Substitutions in an antibody Fv modelled against a Streptomyces DUF4404 family protein

Target, a DUF4404 family protein from Streptomyces: MSVQDLRHRLESLRERLDEQPALAPREREEIRALIDKIEDRLRTGDTTSHSGLTHGVSLSAERFEADHPGVAGALRGIGVALANIGI

Starting Fv, numbered sequentially along each chain: VH: DVQLVESGGGLVQPGGSRKLSCAASGFTFSKRRMHWVRQAPEMGLEWVAYISGRTGRAYYGDTVKGRFTISRDNPKNTLFLQMTSLRSEDTAMYYCARGILTPDGGIITMAYWGQGTSVTVSS VL: NIMLTQSPSSLAVSAGERVTMSCKSTQSLFDIFEGINYLAWYQQKPGQSPKLLIYWASTRDSGVPDRFTGSGSGTDFTLTINSVQPEDLAVYYCHQGYFPYTFGGGTKLEIK

The two are predicted to dock like this:
Amino acid sequence: MSVQDLRHRLESLRERLDEQPALAPREREEIRALIDKIEDRLRTGDTTSHSGLTHGVSLSAERFEADHPGVAGALRGIGVALANIGI
Amino acid sequence: DVQLVESGGGLVQPGGSRKLSCAASGFTFSKRRMHWVRQAPEMGLEWVAYISGRTGRAYYGDTVKGRFTISRDNPKNTLFLQMTSLRSEDTAMYYCARGILTPDGGIITMAYWGQGTSVTVSS
Amino acid sequence: NIMLTQSPSSLAVSAGERVTMSCKSTQSLFDIFEGINYLAWYQQKPGQSPKLLIYWASTRDSGVPDRFTGSGSGTDFTLTINSVQPEDLAVYYCHQGYFPYTFGGGTKLEIK
Repeated sequence: MSVQDLRHRLESLRERLDEQPALAPREREEIRALIDKIEDRLRTGDTTSHSGLTHGVSLSAERFEADHPGVAGALRGIGVALANIGI
Repeated sequence: DVQLVESGGGLVQPGGSRKLSCAASGFTFSKRRMHWVRQAPEMGLEWVAYISGRTGRAYYGDTVKGRFTISRDNPKNTLFLQMTSLRSEDTAMYYCARGILTPDGGIITMAYWGQGTSVTVSS
Repeated sequence: NIMLTQSPSSLAVSAGERVTMSCKSTQSLFDIFEGINYLAWYQQKPGQSPKLLIYWASTRDSGVPDRFTGSGSGTDFTLTINSVQPEDLAVYYCHQGYFPYTFGGGTKLEIK
């Protein structure tokens, strides 16, 4: 699993958010903020594992599972990719 | 009516440079992931690069990373591939392709393709 | 990188026959969280650009005839053409949607 794979997954989630009119504006911004945090970590080159970021992704995925299972699934895949590269 | 029209191919010497263009119409270009894919003569397909619609971030295949640059001009609905340090193995038909989403928001990587533009790298 | 191996490399059949071709992946393409296989099939007729036939292993793209059927999961996938037509003369490529994208080597279908 590479940093480029994680970036690819983040790009794909952004595209999905743009085409999900059923998401409330607050929910959309929550997910964008999470994507931004992950991308900032990648930009600085810090790949040290950080349980808070991975935990936040897992909590977000749980929150969306009932109403937005596609988004939840994408978030869980991002969580695995984060764990695999150590951030 | 999605249309993708590639141009800028031709004969180039090894070590040379070439810039390909893809004119897009029939969709909101600025929001769509765009790809370059190539096919060497009598060979299979190789994904080259994609560029994000909103972020403009670029992602490359291993064989071209460091030599090729994908870019876009959203106001002009145009995708580019700047190729440098060209080698004989870069000889191929180059296709422009658009990513799409299904109605339920699922992602399909490449559903619309142009006709291609041919690049030949030869002395 | 995920490699895709297609077989056979070529085959020739008569119109109306059933054709089956294989795509095997070095890694699972099944996403357990989204419940989908990131596997697509493309058709490339002579002198033309590729055309999407099937995505997510088994979903036909709009306008694709129902004689084309995708099946399989994980690492083993099959494209089946029930009652091949003369216009199905093409090379068929499988493609995987994880990063970086890769294609299979293709299966060339000829009509006798």

All structures and effects described here come from computational prediction, and none has been measured.

1. With heavy-chain L101→H, the modelled interface improves. The leucine, in CDR-H3, rests against target E19. Histidine keeps that contact and adds a hydrogen bond to target E15, one helical turn away. A side chain that can both pack and donate a hydrogen bond probably suits this acidic surface better than a purely nonpolar one. This variant becomes the parent sequence.

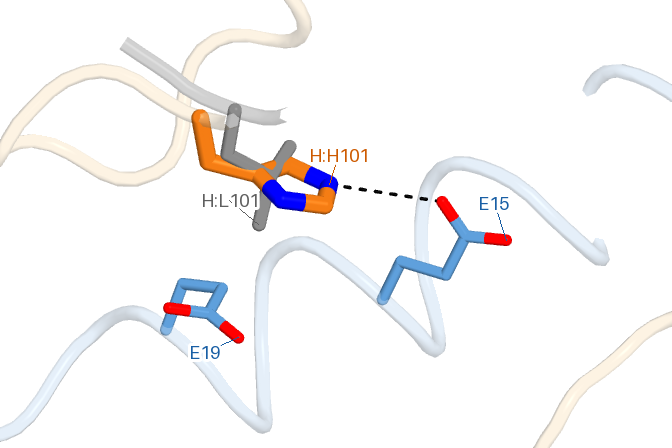
Heavy-chain L101→H beside target E15 and E19, with the old side chain in gray, the new one in orange and target residues in blue. In every panel, a dashed line is a polar contact in that particular model; the description keeps to bonds found in a majority of the models.

2. Heavy-chain R54→S/R57→Y/G106→E makes the modelled interface deteriorate sharply. In CDR-H2 of the parent sequence, R54 forms a salt bridge with target D18, while R57 pairs with target E11 and E39 despite the nearby positive charge of target R14. Heavy-chain G106 only grazes target R16. The variant cannot be placed reliably on the target, so its new contacts are unknown. Removing positive charges and adding a negative one may be unfavorable against so acidic a helix, but the individual effects cannot be separated.

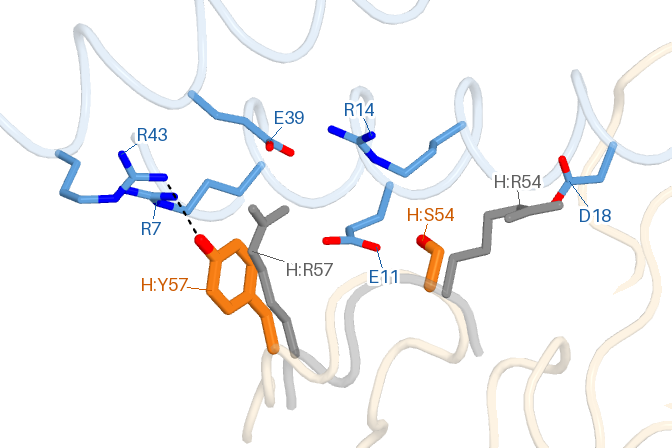
Heavy-chain R54→S/R57→Y with target R7, E11, R14, D18, E39 and R43.

3. When heavy-chain Y59→N/G105→F is combined with light-chain D31→Q, the modelled interface deteriorates greatly. Heavy-chain Y59, in CDR-H2, lies against target R7 and E11 and hydrogen-bonds to the latter. Heavy-chain G105 makes only marginal contact with target R16 and E19, as does light-chain D31 with target R9. The prediction gives no dependable arrangement for the variant. Asparagine may be too short to replace the tyrosine, or phenylalanine may not fit where CDR-H3 has a glycine.

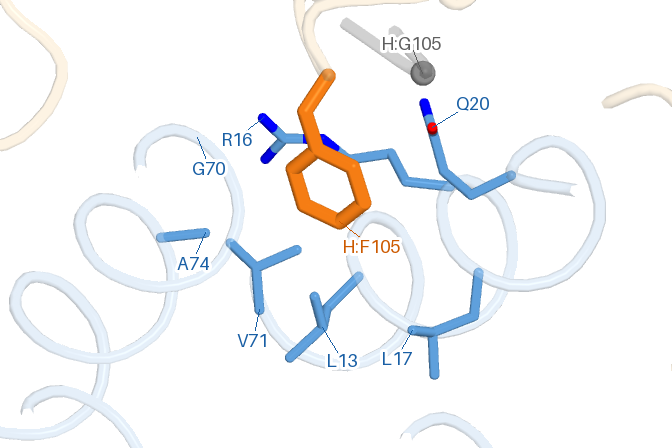
Heavy-chain G105→F and target residues including L13, R16, L17, Q20 and V71.

4. Heavy-chain R57→D/H101→N/D104→W causes a large deterioration of the modelled interface. In the parent sequence, heavy-chain R57 bridges to target E11 and E39, heavy-chain H101 engages target E15 and E19, and heavy-chain D104 makes a backbone hydrogen bond with target Q20. The variant's position is too uncertain for contacts to be assigned. Charge reversal at position 57 is a plausible contributor, since aspartate would face the glutamates that arginine attracts, although the CDR-H3 substitutions could also matter.

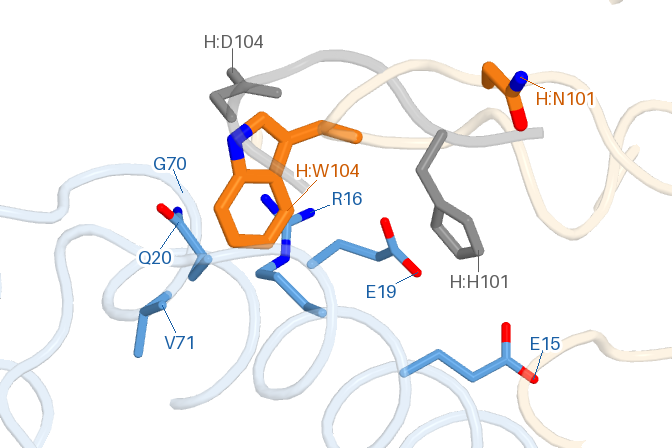
Heavy-chain H101→N/D104→W, superimposed on the parent sequence's pose, with target E15, R16, E19, Q20, G70 and V71.

5. With light-chain F99→L, the modelled interface deteriorates severely. This CDR-L3 phenylalanine sits against target Q4 and H8, near the start of the helix that the heavy chain contacts. With leucine there, no well-defined complex is predicted. Because leucine is also hydrophobic, the result suggests that the site depends on the size or flat face of the aromatic ring.

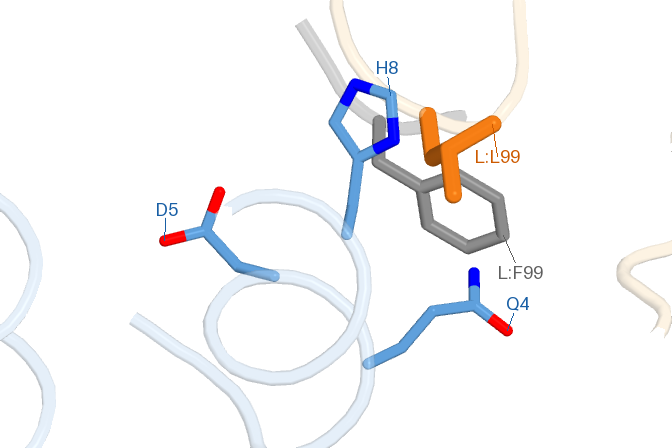
Light-chain F99→L next to target Q4, D5 and H8.

6. Heavy-chain R54→V/G106→Q together with light-chain Y98→H improves the modelled interface. Heavy-chain position 54 gives up its salt bridge and packing with target D18, and the valine settles against target E15. Heavy-chain Q106 packs against target R16, which glycine scarcely reached. Light-chain Y98 only brushed target R9, and the histidine has no persistent partner. Elsewhere, heavy-chain S52 gains packing with target E11 and a hydrogen bond to target E15, while light-chain Y101 loses its packing with target H8. A closer fit of CDR-H2 and the added CDR-H3 contact may outweigh the losses, though no single substitution can be credited. All three are carried forward.

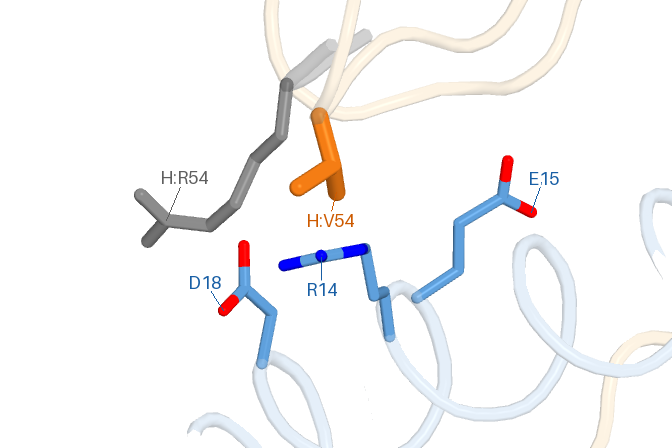
Heavy-chain R54→V with target R14, E15 and D18.

7. In the variant carrying heavy-chain R32→K/Y50→R and light-chain F99→N, the modelled interface deteriorates markedly. Heavy-chain R32 forms a salt bridge with target E19 in the parent sequence. Heavy-chain Y50 hydrogen-bonds to target H8 and packs against it, as light-chain F99 packs against target Q4 and H8. No trustworthy placement emerges for the variant. Loss of the aromatic rings around target H8 is a likely factor, consistent with variant 5, but it is not isolated here.

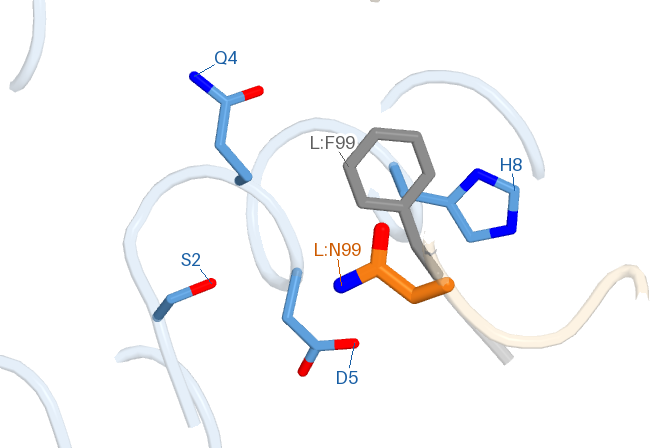
Light-chain F99→N with target S2, Q4, D5 and H8.

8. Heavy-chain R32→H leads to a steep deterioration of the modelled interface. The salt bridge from this CDR-H1 arginine to target E19 disappears, and histidine makes no lasting contact in its place. Histidine is shorter and mostly uncharged at neutral pH, so it probably lacks the reach and charge that this pairing requires.

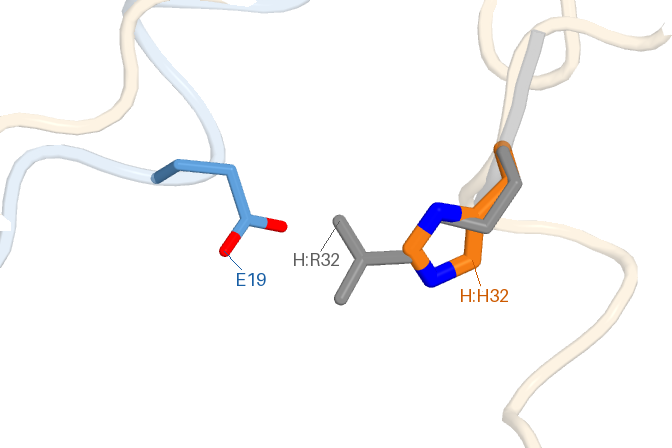
Heavy-chain R32→H and target E19.

9. With heavy-chain K31→R/H101→R and light-chain Y101→F, the modelled interface improves. Heavy-chain K31 had no stable partner, whereas R31 forms a salt bridge with target D18. Heavy-chain H101 by this stage only packed against target E19. Arginine keeps that packing and adds a salt bridge to the same residue and a hydrogen bond to the backbone of target E15. Light-chain F101 rests against target H8, which the tyrosine only skimmed. Heavy-chain V54 also gains contact with target D18, while heavy-chain R32 loses its bridge to target E19, apparently ceding that role to heavy-chain R101. The long, charged arginines seem well matched to this acidic end of the helix, although the phenylalanine may share the credit. All three substitutions enter the parent sequence.

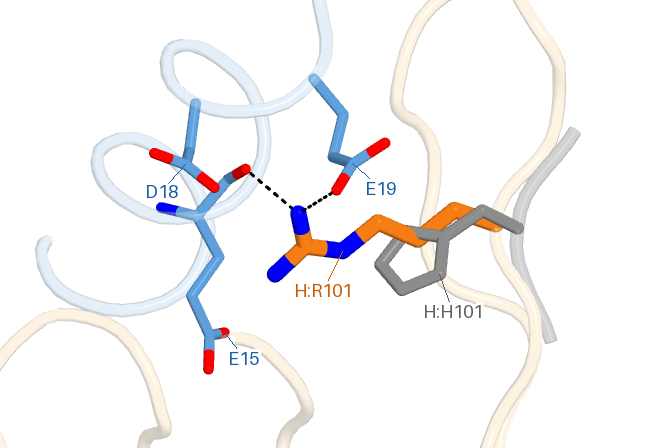
Heavy-chain H101→R beside target E15, D18 and E19.

10. Heavy-chain R33→H/Y59→N/Q106→W makes the modelled interface deteriorate greatly. In the parent sequence, heavy-chain R33 hydrogen-bonds to target S12 and makes packing and ionic contact with target E15. Heavy-chain Y59 covers target R7 and E11, and heavy-chain Q106 lies along target R16. The variant has no reliable docking geometry. The shorter residues at positions 33 and 59 may fail to reach their partners, and tryptophan may crowd CDR-H3.

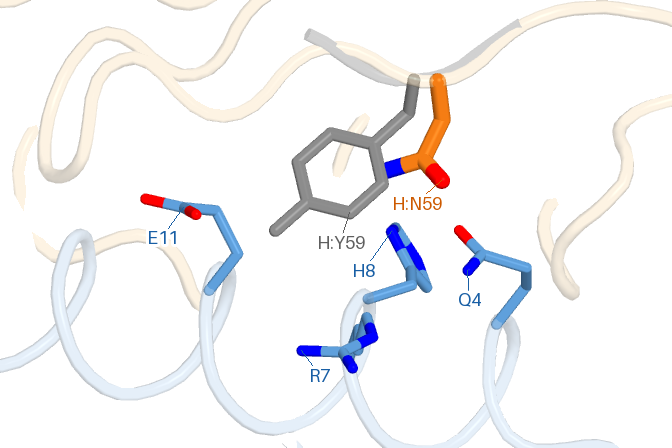
Heavy-chain Y59→N, overlaid on the parent sequence's pose, with target Q4, R7, H8 and E11.

11. Combining heavy-chain S52→L/V54→I with light-chain F99→N produces a major deterioration of the modelled interface. Heavy-chain S52 hydrogen-bonds to target E11 and E15, and nearby heavy-chain V54 fits against target E15 and D18. The new contacts cannot be read because the predicted complex is uncertain. Leucine has no hydroxyl, and both CDR-H2 substitutions add bulk close to the helix. The variant also removes the light-chain ring facing target Q4 and H8, which might be enough to explain the result.

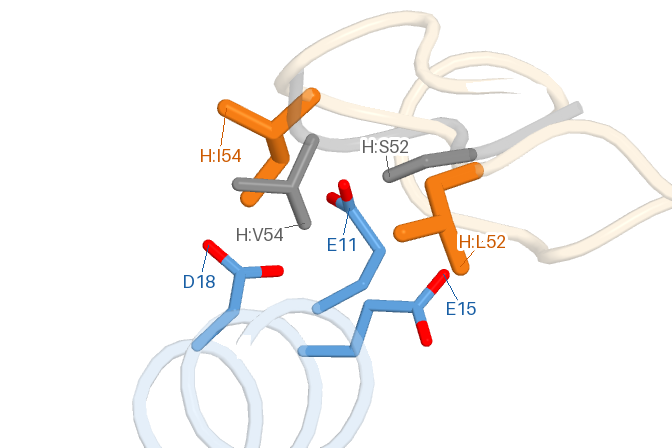
Heavy-chain S52→L/V54→I, laid onto the parent sequence's pose, with target E11, E15 and D18.

12. With heavy-chain S52→V/P103→D/G105→M, the modelled interface deteriorates sharply. Valine cannot supply the serine's side-chain hydrogen bonds to target E11 and E15. In CDR-H3, P103 is only at the fringe of target E19 and Q20, and G105 at the fringe of target R16, but proline and glycine often set the shape of a loop. The variant finds no convincing position on the target, and a disturbance of either loop could be responsible.

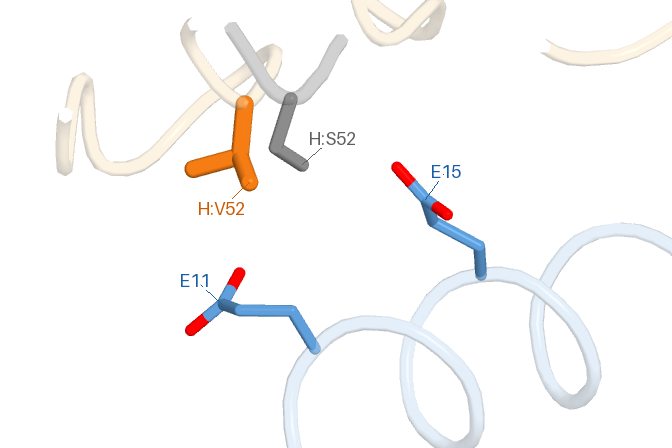
Heavy-chain S52→V with target E11 and E15.

13. Heavy-chain R31→K/S52→T/Q106→M brings a large deterioration of the modelled interface. Lysine does not maintain the salt bridge with target D18. Threonine still touches target E11 but loses the hydrogen bonds to target E11 and E15, while methionine preserves the packing against target R16. In addition, heavy-chain V54 loses its packing with target E15 and D18, and heavy-chain T55 its packing with target E11. Threonine's extra methyl group may displace CDR-H2, though its effect cannot be separated from those of the other substitutions.

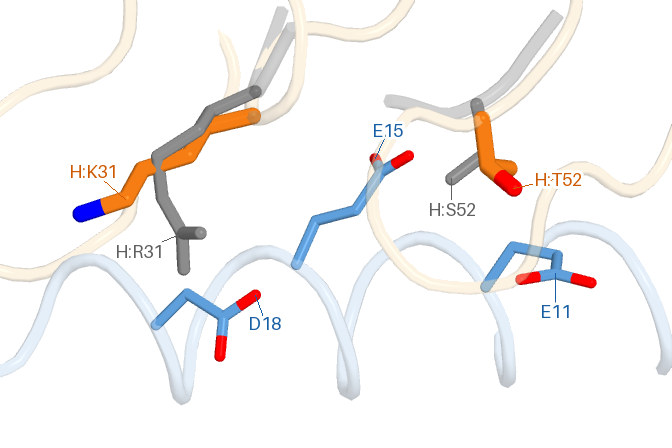
Heavy-chain R31→K/S52→T near target E11, E15 and D18.

14. After heavy-chain S52→N, the modelled interface deteriorates severely. Its own contacts do not explain this, since asparagine keeps the hydrogen bonds to target E11 and E15 and even adds packing against the latter. The losses appear nearby, where heavy-chain V54 no longer packs against target E15, nor heavy-chain T55 against target E11. Taken with the leucine, valine and threonine variants, this suggests that position 52 has little room for anything larger than serine.

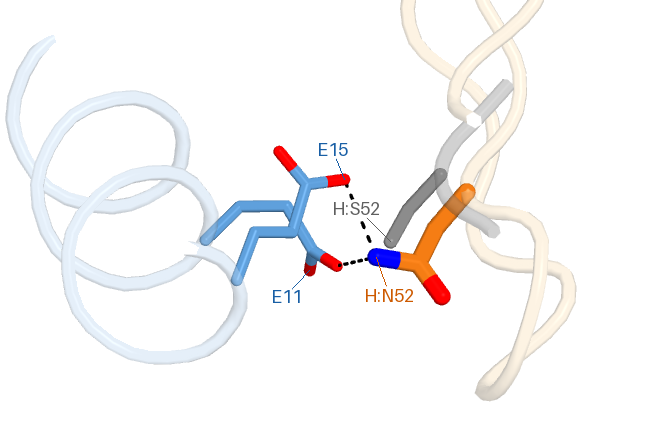
Heavy-chain S52→N beside target E11 and E15.

15. The heavy-chain R32→N/R33→K/V54→T variant shows a pronounced deterioration of the modelled interface. Heavy-chain R32 now has only glancing contact with target E19, but heavy-chain R33 engages target S12 and E15, and heavy-chain V54 meets target E15 and D18. The variant's placement is unresolved. Lysine keeps the charge at position 33 yet may not reproduce arginine's hydrogen-bonding geometry, and the other substitutions may add to the cost.

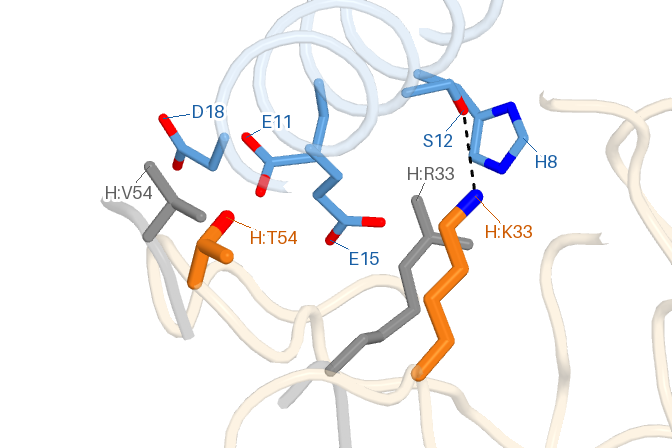
Heavy-chain R33→K/V54→T with target H8, E11, S12, E15 and D18.

16. With heavy-chain V54→K, the modelled interface deteriorates. Valine packs against target E15 and D18, whereas lysine hardly meets D18 and forms no salt bridge. Heavy-chain R31 also loses its bridge to target D18, and heavy-chain R101 its hydrogen bond to the backbone of target E15. Compact packing seems more useful here than a long cationic side chain, in keeping with the replacement of arginine in variant 6.

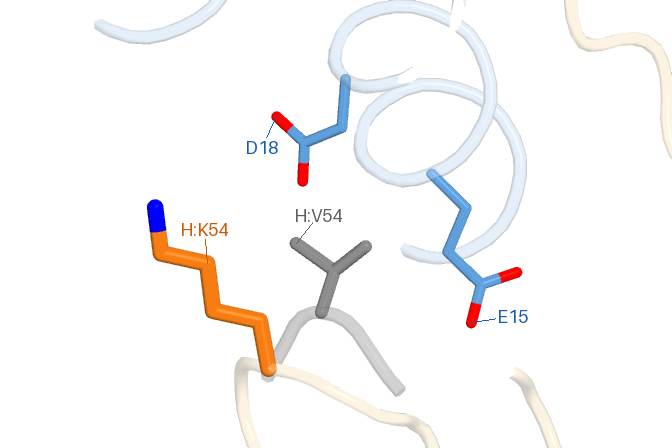
Heavy-chain V54→K next to target E15 and D18.

17. Heavy-chain R31→F with light-chain F33→Q/F99→Q makes the modelled interface deteriorate greatly. The substitutions remove the charge paired with target D18, the CDR-L3 ring against target Q4 and H8, and the CDR-L1 ring that lies across target G73, R76, G77 and V80. Those glycines probably leave a shallow patch on the helix that suits a flat side chain. No credible complex is predicted for the variant, and the contribution of each loss is unknown.

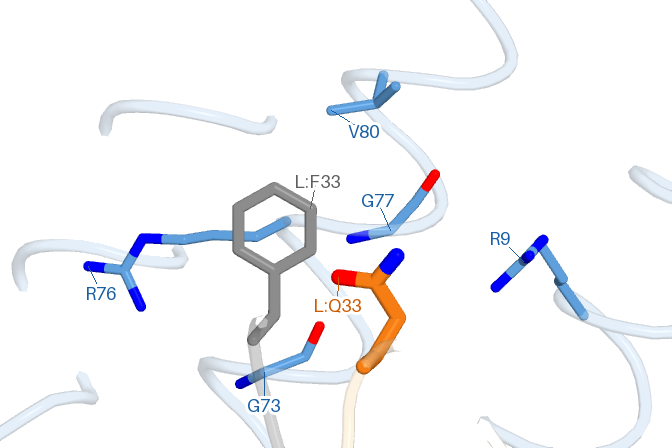
Light-chain F33→Q with target R9, G73, R76, G77 and V80.

Variant 9 is the best design overall, with a confidently predicted interface that is greatly improved over that of the starting Fv. It carries heavy-chain K31→R/R54→V/L101→R/G106→Q and light-chain Y98→H/Y101→F.

Final Fv: VH: DVQLVESGGGLVQPGGSRKLSCAASGFTFSRRRMHWVRQAPEMGLEWVAYISGVTGRAYYGDTVKGRFTISRDNPKNTLFLQMTSLRSEDTAMYYCARGIRTPDGQIITMAYWGQGTSVTVSS VL: NIMLTQSPSSLAVSAGERVTMSCKSTQSLFDIFEGINYLAWYQQKPGQSPKLLIYWASTRDSGVPDRFTGSGSGTDFTLTINSVQPEDLAVYYCHQGHFPFTFGGGTKLEIK

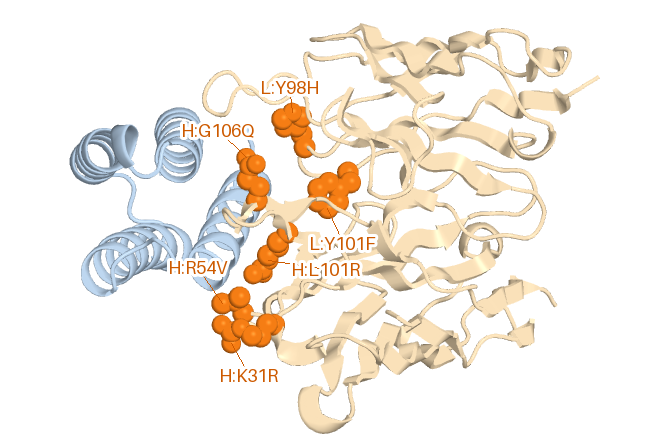
The whole final complex, with the target in pale blue, the Fv in pale orange and the side chains that differ from the start as orange spheres.

The predictions favor a binder that meets the target's acidic stripe of E11, E15, D18 and E19 with well-placed arginines. Heavy-chain R57, R33, R31 and R101 pair with these residues, respectively. Among them, the predictions favor a compact CDR-H2, with serine at position 52 for hydrogen bonding, valine at 54 for packing, and T55 and Y59 adding polar contacts to target E11.

Aromatic rings are favored around target H8, which is met by heavy-chain Y50 and light-chain F99 and F101, with the clearest evidence for F99. Light-chain F33 covers the patch at target G73 and G77, although it is never varied alone. Target R16 is met by acidic heavy-chain D104 and light-chain E34, with heavy-chain Q106 packed alongside.

The predictions disfavor enlarging heavy-chain S52, placing lysine at heavy-chain position 54, removing the ring at light-chain position 99, and leaving target E19 without a cationic partner. Lysine should not be assumed to stand in for arginine, because every variant making that exchange deteriorates, though always alongside other substitutions. Positive charge appears to help only where the side chain reaches its partner without disturbing the packing around it.